# Side-chain replacements in a minibinder against a Pseudomonas conjugal transfer protein

The target is a TrbM/KikA/MpfK family conjugal transfer protein from Pseudomonas.

Target sequence: MKFNRVIAGAMLAGLFALPMPSWADDPCEVTLCMWGAFNGVRPSECSSSYKKYFSIIKKKRGKIRWDQTADAREQYLSKCPTAEKDPINKIQSKFGKALG

Starting binder sequence: SAERLFRLLVKIFLGMVVQLLRRQSGENPEEAEQAVREIKKILREALKNGDPAQFAKFIEEFASETGGNDKWAFFIKILRALEEERRRRRRR

All structures and binding changes described here are computed predictions, with no measurement to confirm them.

## R4K, M16Y and I78K

In the starting template, helix 1 places Arg4 in a salt bridge with target Glu29 and a hydrogen bond with the Glu45 backbone, and Met16 against target Asn39 and Val41. Ile78, on helix 4, touches target Leu32.

With these replacements, the modelled interaction gets much weaker. Lys4 keeps the salt bridge but not the backbone bond, Tyr16 loses Val41, and Lys78 leaves Leu32 for target Thr82. The binder shifts, and its Phe74 loses target Thr82 and Ala83. Reduced nonpolar contact is a plausible cause.

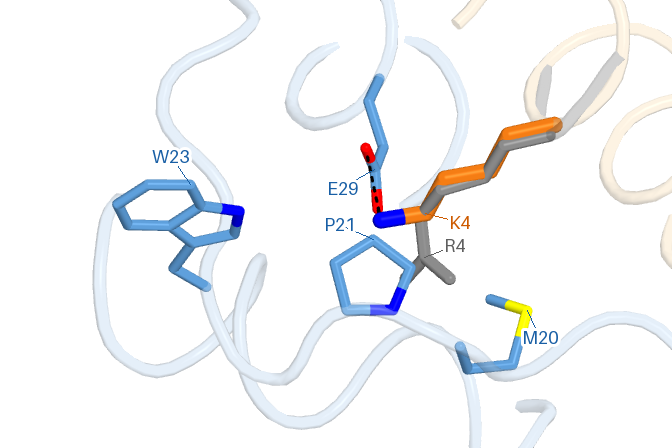
R4K near target Pro21, Trp23 and Glu29, with the old binder laid onto the new pose (old side chain gray, new orange, target blue). Throughout, dashed lines are the polar contacts of just the one model drawn; the discussion ignores those that don't recur across predictions.

## K11I, Q19I and F74L

Binder Lys11 lies against target Pro43 and forms a salt bridge with Glu45, while Gln19 hydrogen-bonds to the target's Gly40 backbone. On helix 4, Phe74 covers target Thr31, Leu32, Trp35, Thr82 and Ala83.

Computed binding goes up, and this candidate becomes the template. Ile11 touches Pro43 and Glu45, Ile19 rests on Gly40, and Leu74 keeps Thr31, Leu32 and Trp35. In the shifted pose, binder Leu8 gains target Glu45, Ile12 gains target Cys33, and Lys71 hydrogen-bonds to target Asn39. Better nonpolar fit may outweigh the lost polar bonds, though no replacement can be credited alone.

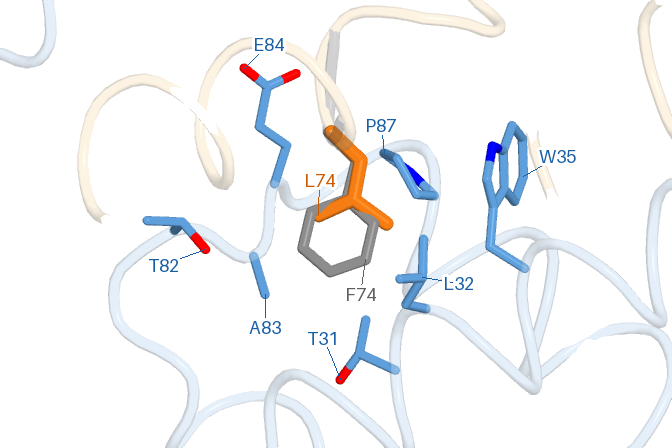
F74L beside target Thr31, Leu32 and Trp35, with the old binder laid onto the new pose.

## L8H, K57L, K71L and I78S

Binder Leu8 sits among target Glu29, Cys33, Glu45 and Cys46, and Ile78 touches target Leu32. Lys71 hydrogen-bonds to target Asn39 and, through its backbone, to Trp35. Lys57, on helix 3, has no lasting contact.

The combination is predicted to be severely damaging, and no reliable binding arrangement emerges. Polar groups at 8 and 78 probably suit those nonpolar contacts poorly, and a leucine side chain at 71 cannot hydrogen-bond.

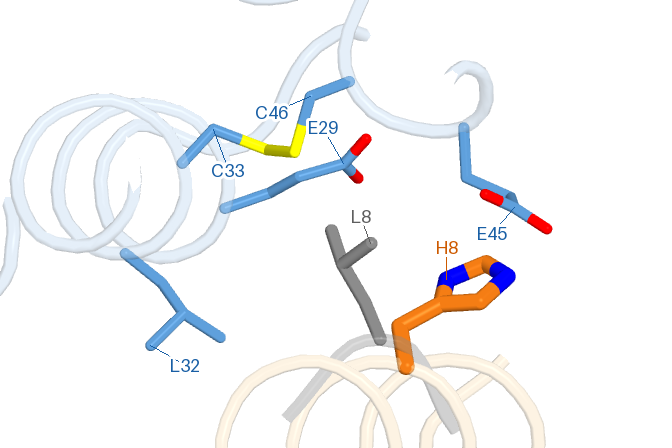
L8H among target Glu29, Cys33, Glu45 and Cys46, with the candidate laid onto the template's pose.

## I11K, M16H, K57D and L74Y

The template's Ile11 touches target Pro43 and Glu45, Met16 touches Asn39 and Val41, and Leu74 touches Thr31, Leu32 and Trp35. Binder Lys57 is outside the interface.

Computed binding goes down sharply. Lys11 restores the Glu45 salt bridge, but His16 loses Val41, and Tyr74 trades Thr31 and Leu32 for target Glu84 and Pro87. The binder moves, losing its holds on target Cys33 and Gly40 and its backbone bond to Trp35. The salt bridge apparently cannot repay these losses.

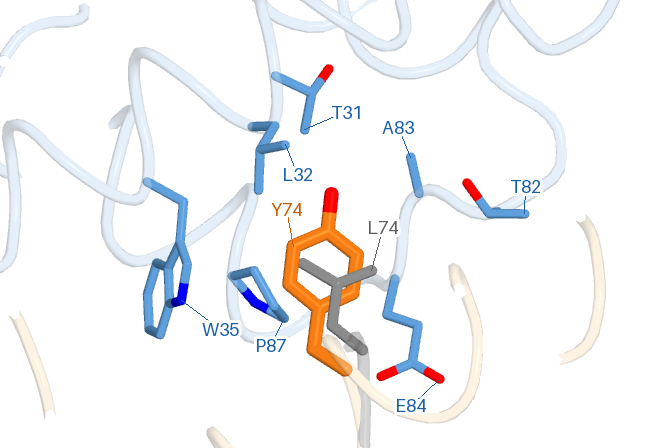
L74Y near target Leu32, Trp35, Glu84 and Pro87, with the old binder laid onto the new pose.

## R4H, I12L and R80L

Binder Arg4 engages target Glu29 and the Glu45 backbone, and Ile12 meets target Leu32, Cys33 and Pro43. Arg80, on helix 4, has no regular partner on the target.

The modelled interaction gets far weaker, with no dependable placement of the binder. Histidine lacks arginine's reach and reliable charge, and leucine branches farther from the backbone than isoleucine. Either difference could matter.

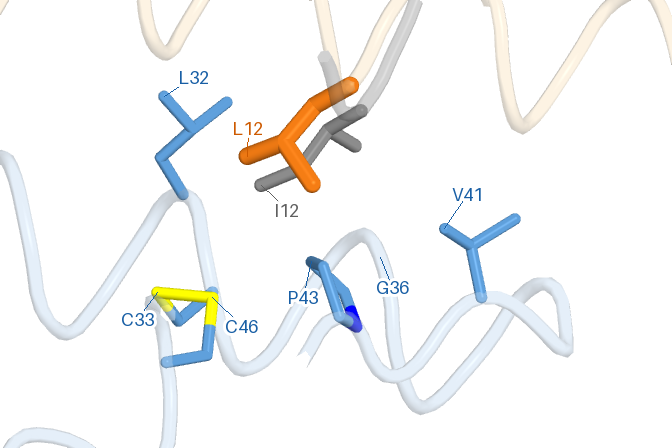
I12L near target Leu32, Cys33 and Pro43, with the candidate laid onto the template's pose.

## E60Q, S64Q, K71Y and R88K

Of these binder residues, only Lys71 consistently meets the target, hydrogen-bonding to Trp35 and Asn39. Glu60 and Ser64 lie on helix 3, and Arg88 on helix 4.

Computed binding goes down. Yet Tyr71 keeps both bonds and leans on Asn39, while a shift brings binder Ala73 against target Glu84. The contacts do not explain the decline.

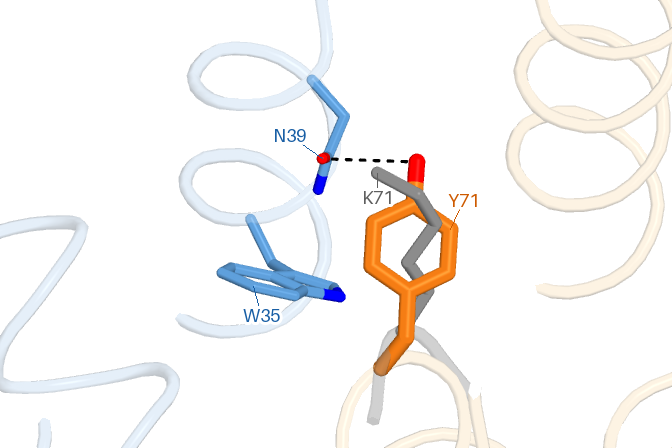
K71Y beside target Trp35 and Asn39.

## L8I, I11Y, E60A and R88Q

Binder Leu8 contacts target Glu29, Cys33, Glu45 and Cys46, and Ile11 contacts Pro43 and Glu45. The binder's Glu60 and Arg88 stay clear of the interface.

These replacements are predicted to be tolerated, without displacing the template. Ile8 loses the cysteines, Tyr11 loses Pro43, and binder Ile12 moves from target Cys33 to Gly36. A small aliphatic residue at 8 may be enough to let the helix resettle.

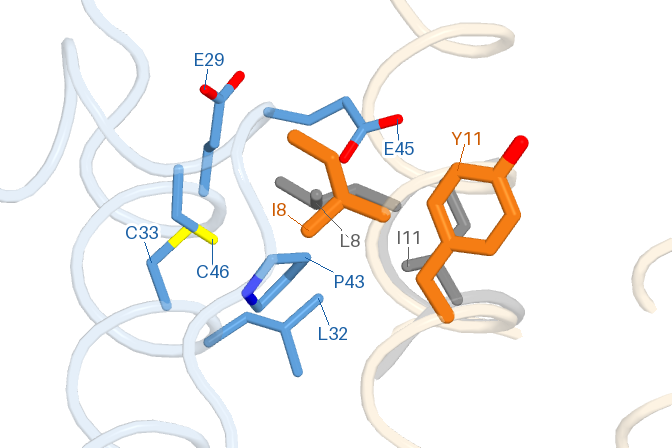
L8I and I11Y near target Glu29, Cys33, Pro43 and Glu45.

## K57R, N69E and K71R

Binder Lys71 bonds to target Trp35 and Asn39, whereas Lys57 and helix 4's Asn69 lack stable target contacts.

The modelled interaction is essentially unchanged, so the template stays. In an adjusted pose, Arg71 retains the backbone bond to Trp35 but loses Asn39. That second bond thus seems dispensable, at least with a long, positive side chain here.

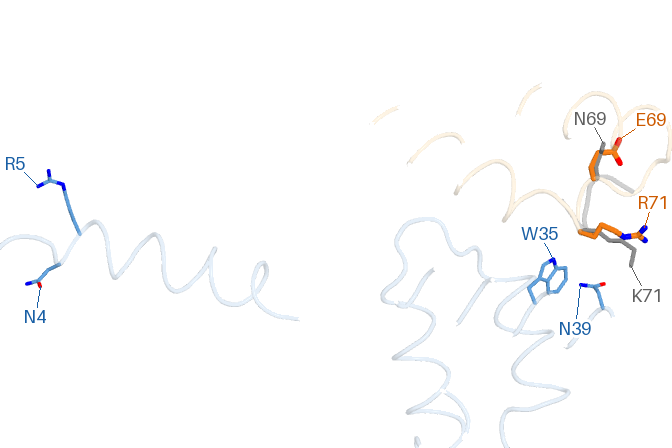
K71R and N69E with target Asn4, Arg5, Trp35 and Asn39.

## R4Y, M16I, F75L and R80H

Binder Arg4 pairs with target Glu29, Met16 lies on Asn39 and Val41, and helix 4's Phe75 presses against Leu32 and Trp35. Binder Arg80 makes no lasting contact.

The set is predicted to be highly damaging, leaving the binder's position uncertain. Tyrosine cannot form the salt bridge, and the shorter Ile16 and smaller Leu75 may cover their sites less well.

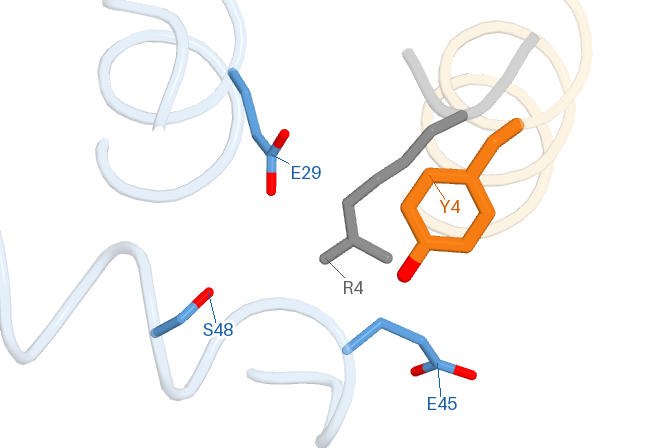
R4Y near target Glu29, Glu45 and Ser48, with the candidate laid onto the template's pose.

## L8E, N69D and K71L

The template's Leu8 lies by target Glu29, Glu45 and the neighbouring cysteines, and Lys71 bonds to Trp35 and Asn39. Binder Asn69 is not engaged.

Computed binding drops steeply, and no trustworthy complex forms. Glu8 would put a negative charge between the target's glutamates, a likely repulsion, though K71L may also contribute.

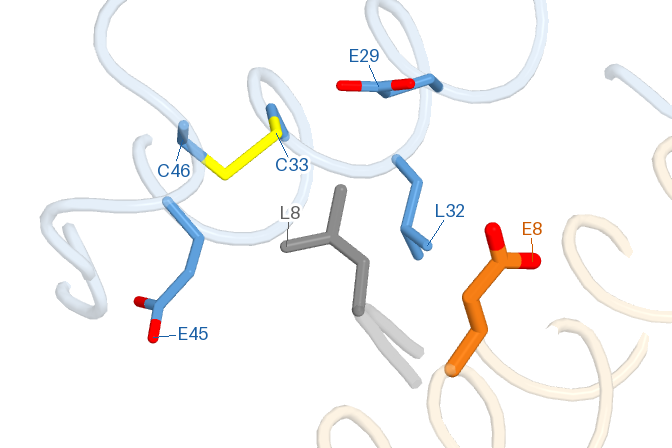
L8E near target Glu29, Cys33 and Glu45, with the candidate laid onto the template's pose.

## I12A, I19T and A81L

Binder Ile12 contacts target Leu32, Cys33 and Pro43, and Ile19 rests on Gly40. Helix 4's Ala81 just grazes target Thr82.

The modelled interaction gets much weaker, with no well-defined pose. Alanine and threonine remove nonpolar surface from helix 1, while Leu81 might crowd the edge of the site.

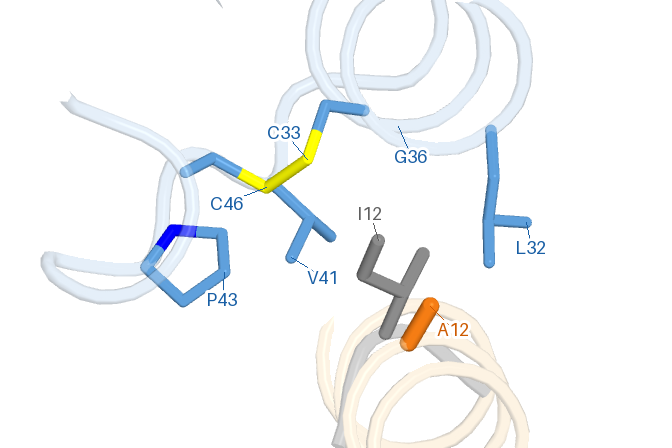
I12A near target Leu32, Cys33 and Pro43, with the candidate laid onto the template's pose.

## L8F, L74M and R88F

Binder Leu8 fits against target Glu29, Cys33, Glu45 and Cys46, and Leu74 against Thr31, Leu32 and Trp35. Binder Arg88 has no steady partner.

All three replacements keep or add nonpolar character, yet computed binding goes far down and the placement becomes unreliable. Shape may be responsible: a ring could overfill position 8, and flexible methionine may seat less firmly at 74.

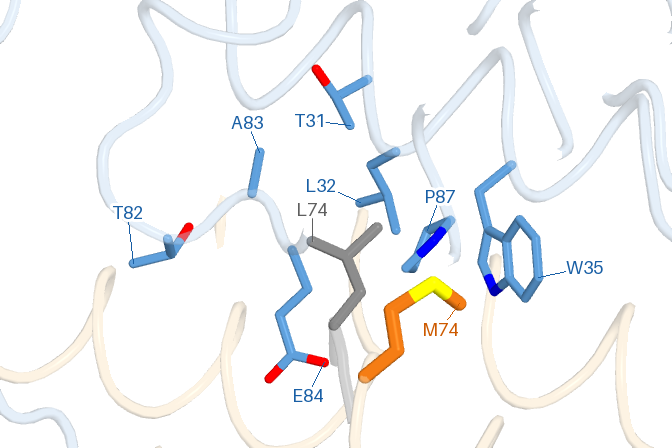
L74M near target Thr31, Leu32 and Trp35, with the candidate laid onto the template's pose.

## I12V, V36I, K77N and R92Q

Binder Ile12 touches target Leu32, Cys33 and Pro43. Helix 4's Lys77 lies on target Thr82 and forms a salt bridge with Glu84. Val36, on helix 2, and the terminal Arg92 are outside the interface.

This candidate is predicted to be advantageous and becomes the template. Val12 keeps only Leu32, and Asn77 touches Thr82 and hydrogen-bonds to Glu84. Binder Ile19 gains target Val41, while Arg4 loses its backbone bond to target Glu45 and Ile78 eases off Leu32. Valine preserves isoleucine's branching next to the backbone, unlike leucine or alanine, which may help, but the contacts do not clearly explain the gain.

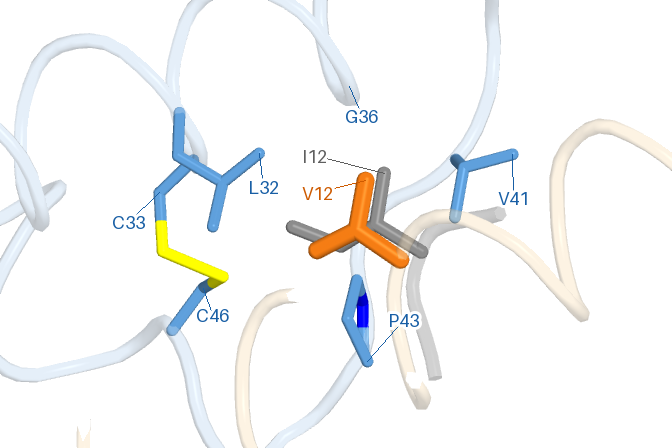
I12V near target Leu32, Cys33 and Pro43.

## S1L, I11Y and A73H

Binder Ile11 touches target Pro43 and Glu45. The terminal Ser1 brushes target Glu29, and helix 4's Ala73 brushes Glu84.

The modelled interaction gets weaker. Leu1 has no stable contact, His73 remains marginal, and Tyr11 loses Pro43, although binder Ile78 regains target Leu32. Since I11Y appeared in a tolerated candidate earlier, the other replacements or the changed template may be involved.

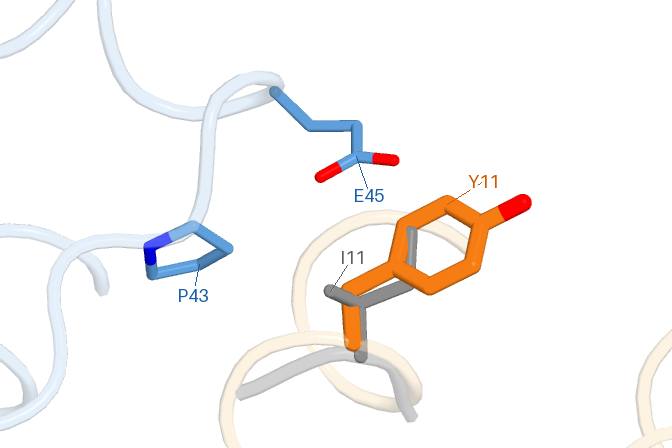
I11Y beside target Pro43 and Glu45.

## L14G, V18A, N77K and I78M

Binder Asn77 meets target Thr82 and Glu84, and Ile78 only skims Cys28, Leu32 and Thr82. Helix 1's Leu14 and Val18 do not engage the target.

Computed binding holds level, and the template is retained. Lys77 restores the Glu84 salt bridge, and Met78 settles against Cys28, Thr31 and Leu32. With the pose shifted, binder Ser1 bonds through its backbone to target Asp25, and Leu74 trades target Thr31 for Pro87. Glycine may destabilize helix 1 enough to offset the added contacts.

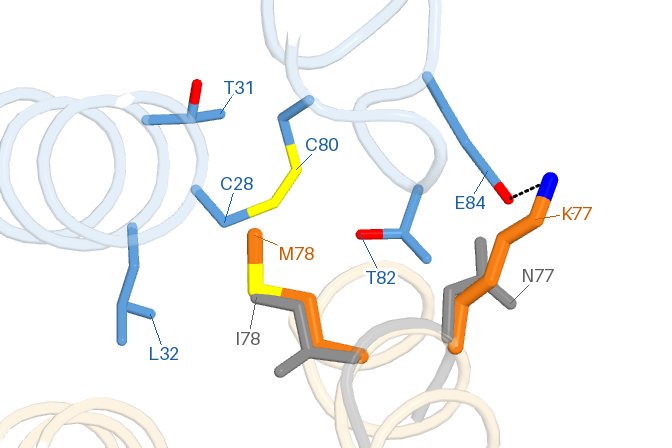
I78M and N77K near target Cys28, Thr31, Leu32, Thr82 and Glu84.

## S1Y, L5R, I19T and K71L

Binder Ser1 grazes target Glu29, and helix 1's Leu5 lies on Cys28 and Glu29. Binder Ile19 covers target Gly40 and Val41, and Lys71 bonds to Trp35 and Asn39.

The combination is predicted to be very damaging. Tyr1 remains peripheral and Arg5 adds a salt bridge to target Asp26, but the binder shifts, Thr19 scarcely reaches Val41, and Leu71 loses Asn39. I19T and K71L are the likelier causes, as both also occur in earlier candidates with large predicted losses.

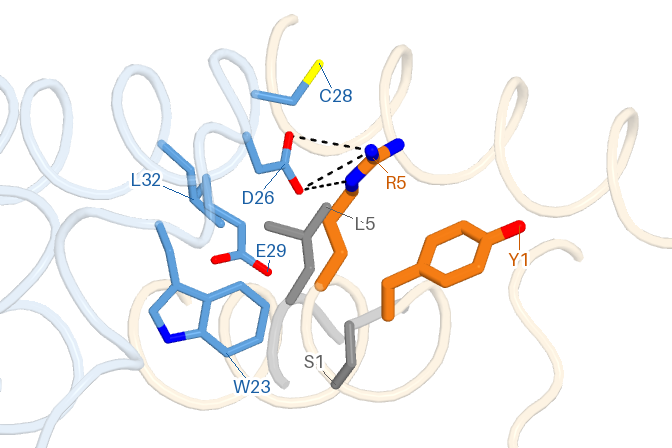
L5R and S1Y near target Asp26, Cys28 and Glu29.

## The resulting design and what the predictions favor

The best design carries K11I, Q19I and F74L together with I12V, V36I, K77N and R92Q. Its modelled interaction is stronger than the starting binder's, and its interface is confidently predicted.

Final binder sequence: SAERLFRLLVIVFLGMVVILLRRQSGENPEEAEQAIREIKKILREALKNGDPAQFAKFIEEFASETGGNDKWALFINILRALEEERRRRRRQ

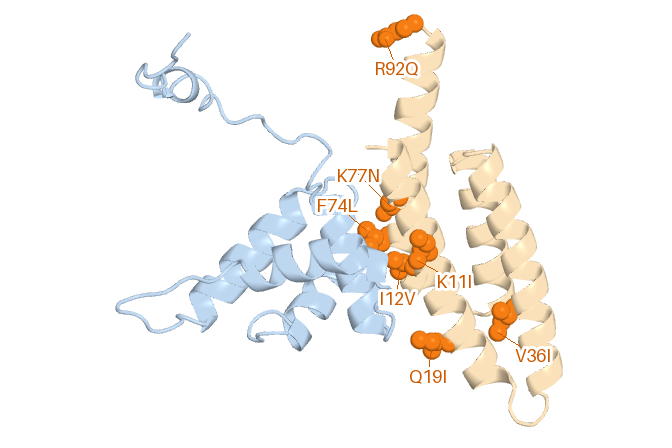
The final complex, with the target pale blue, the binder pale orange and side chains that differ from the start as orange spheres.

The predictions favor a mostly nonpolar face on binder helices 1 and 4, centred on target Leu32 and Trp35. Binder Leu8, Leu9, Val12 and Phe75 converge on Leu32, while Leu74 and Phe75 meet Trp35. Position 8 suits leucine or isoleucine, and position 12 valine or isoleucine. Along helix 1, Leu5 covers target Cys28 and Glu29, Ile11 covers Pro43 and Glu45, and Met16 and Ile19 cover the Asn39–Val41 stretch.

At the rim, the predictions favor binder Arg4 against target Glu29, lysine or arginine at 71 by target Trp35, and asparagine or lysine at 77 toward target Glu84. Adding a salt bridge does not by itself assure higher computed binding.

Candidates fare badly in the models when they replace Arg4 or Met16, or carry a ring or charge at 8, leucine or alanine at 12, threonine at 19, leucine at 71, tyrosine or methionine at 74, or a polar residue at 78. These are the choices to avoid first, bearing in mind that every replacement comes with others and its individual effect is an inference.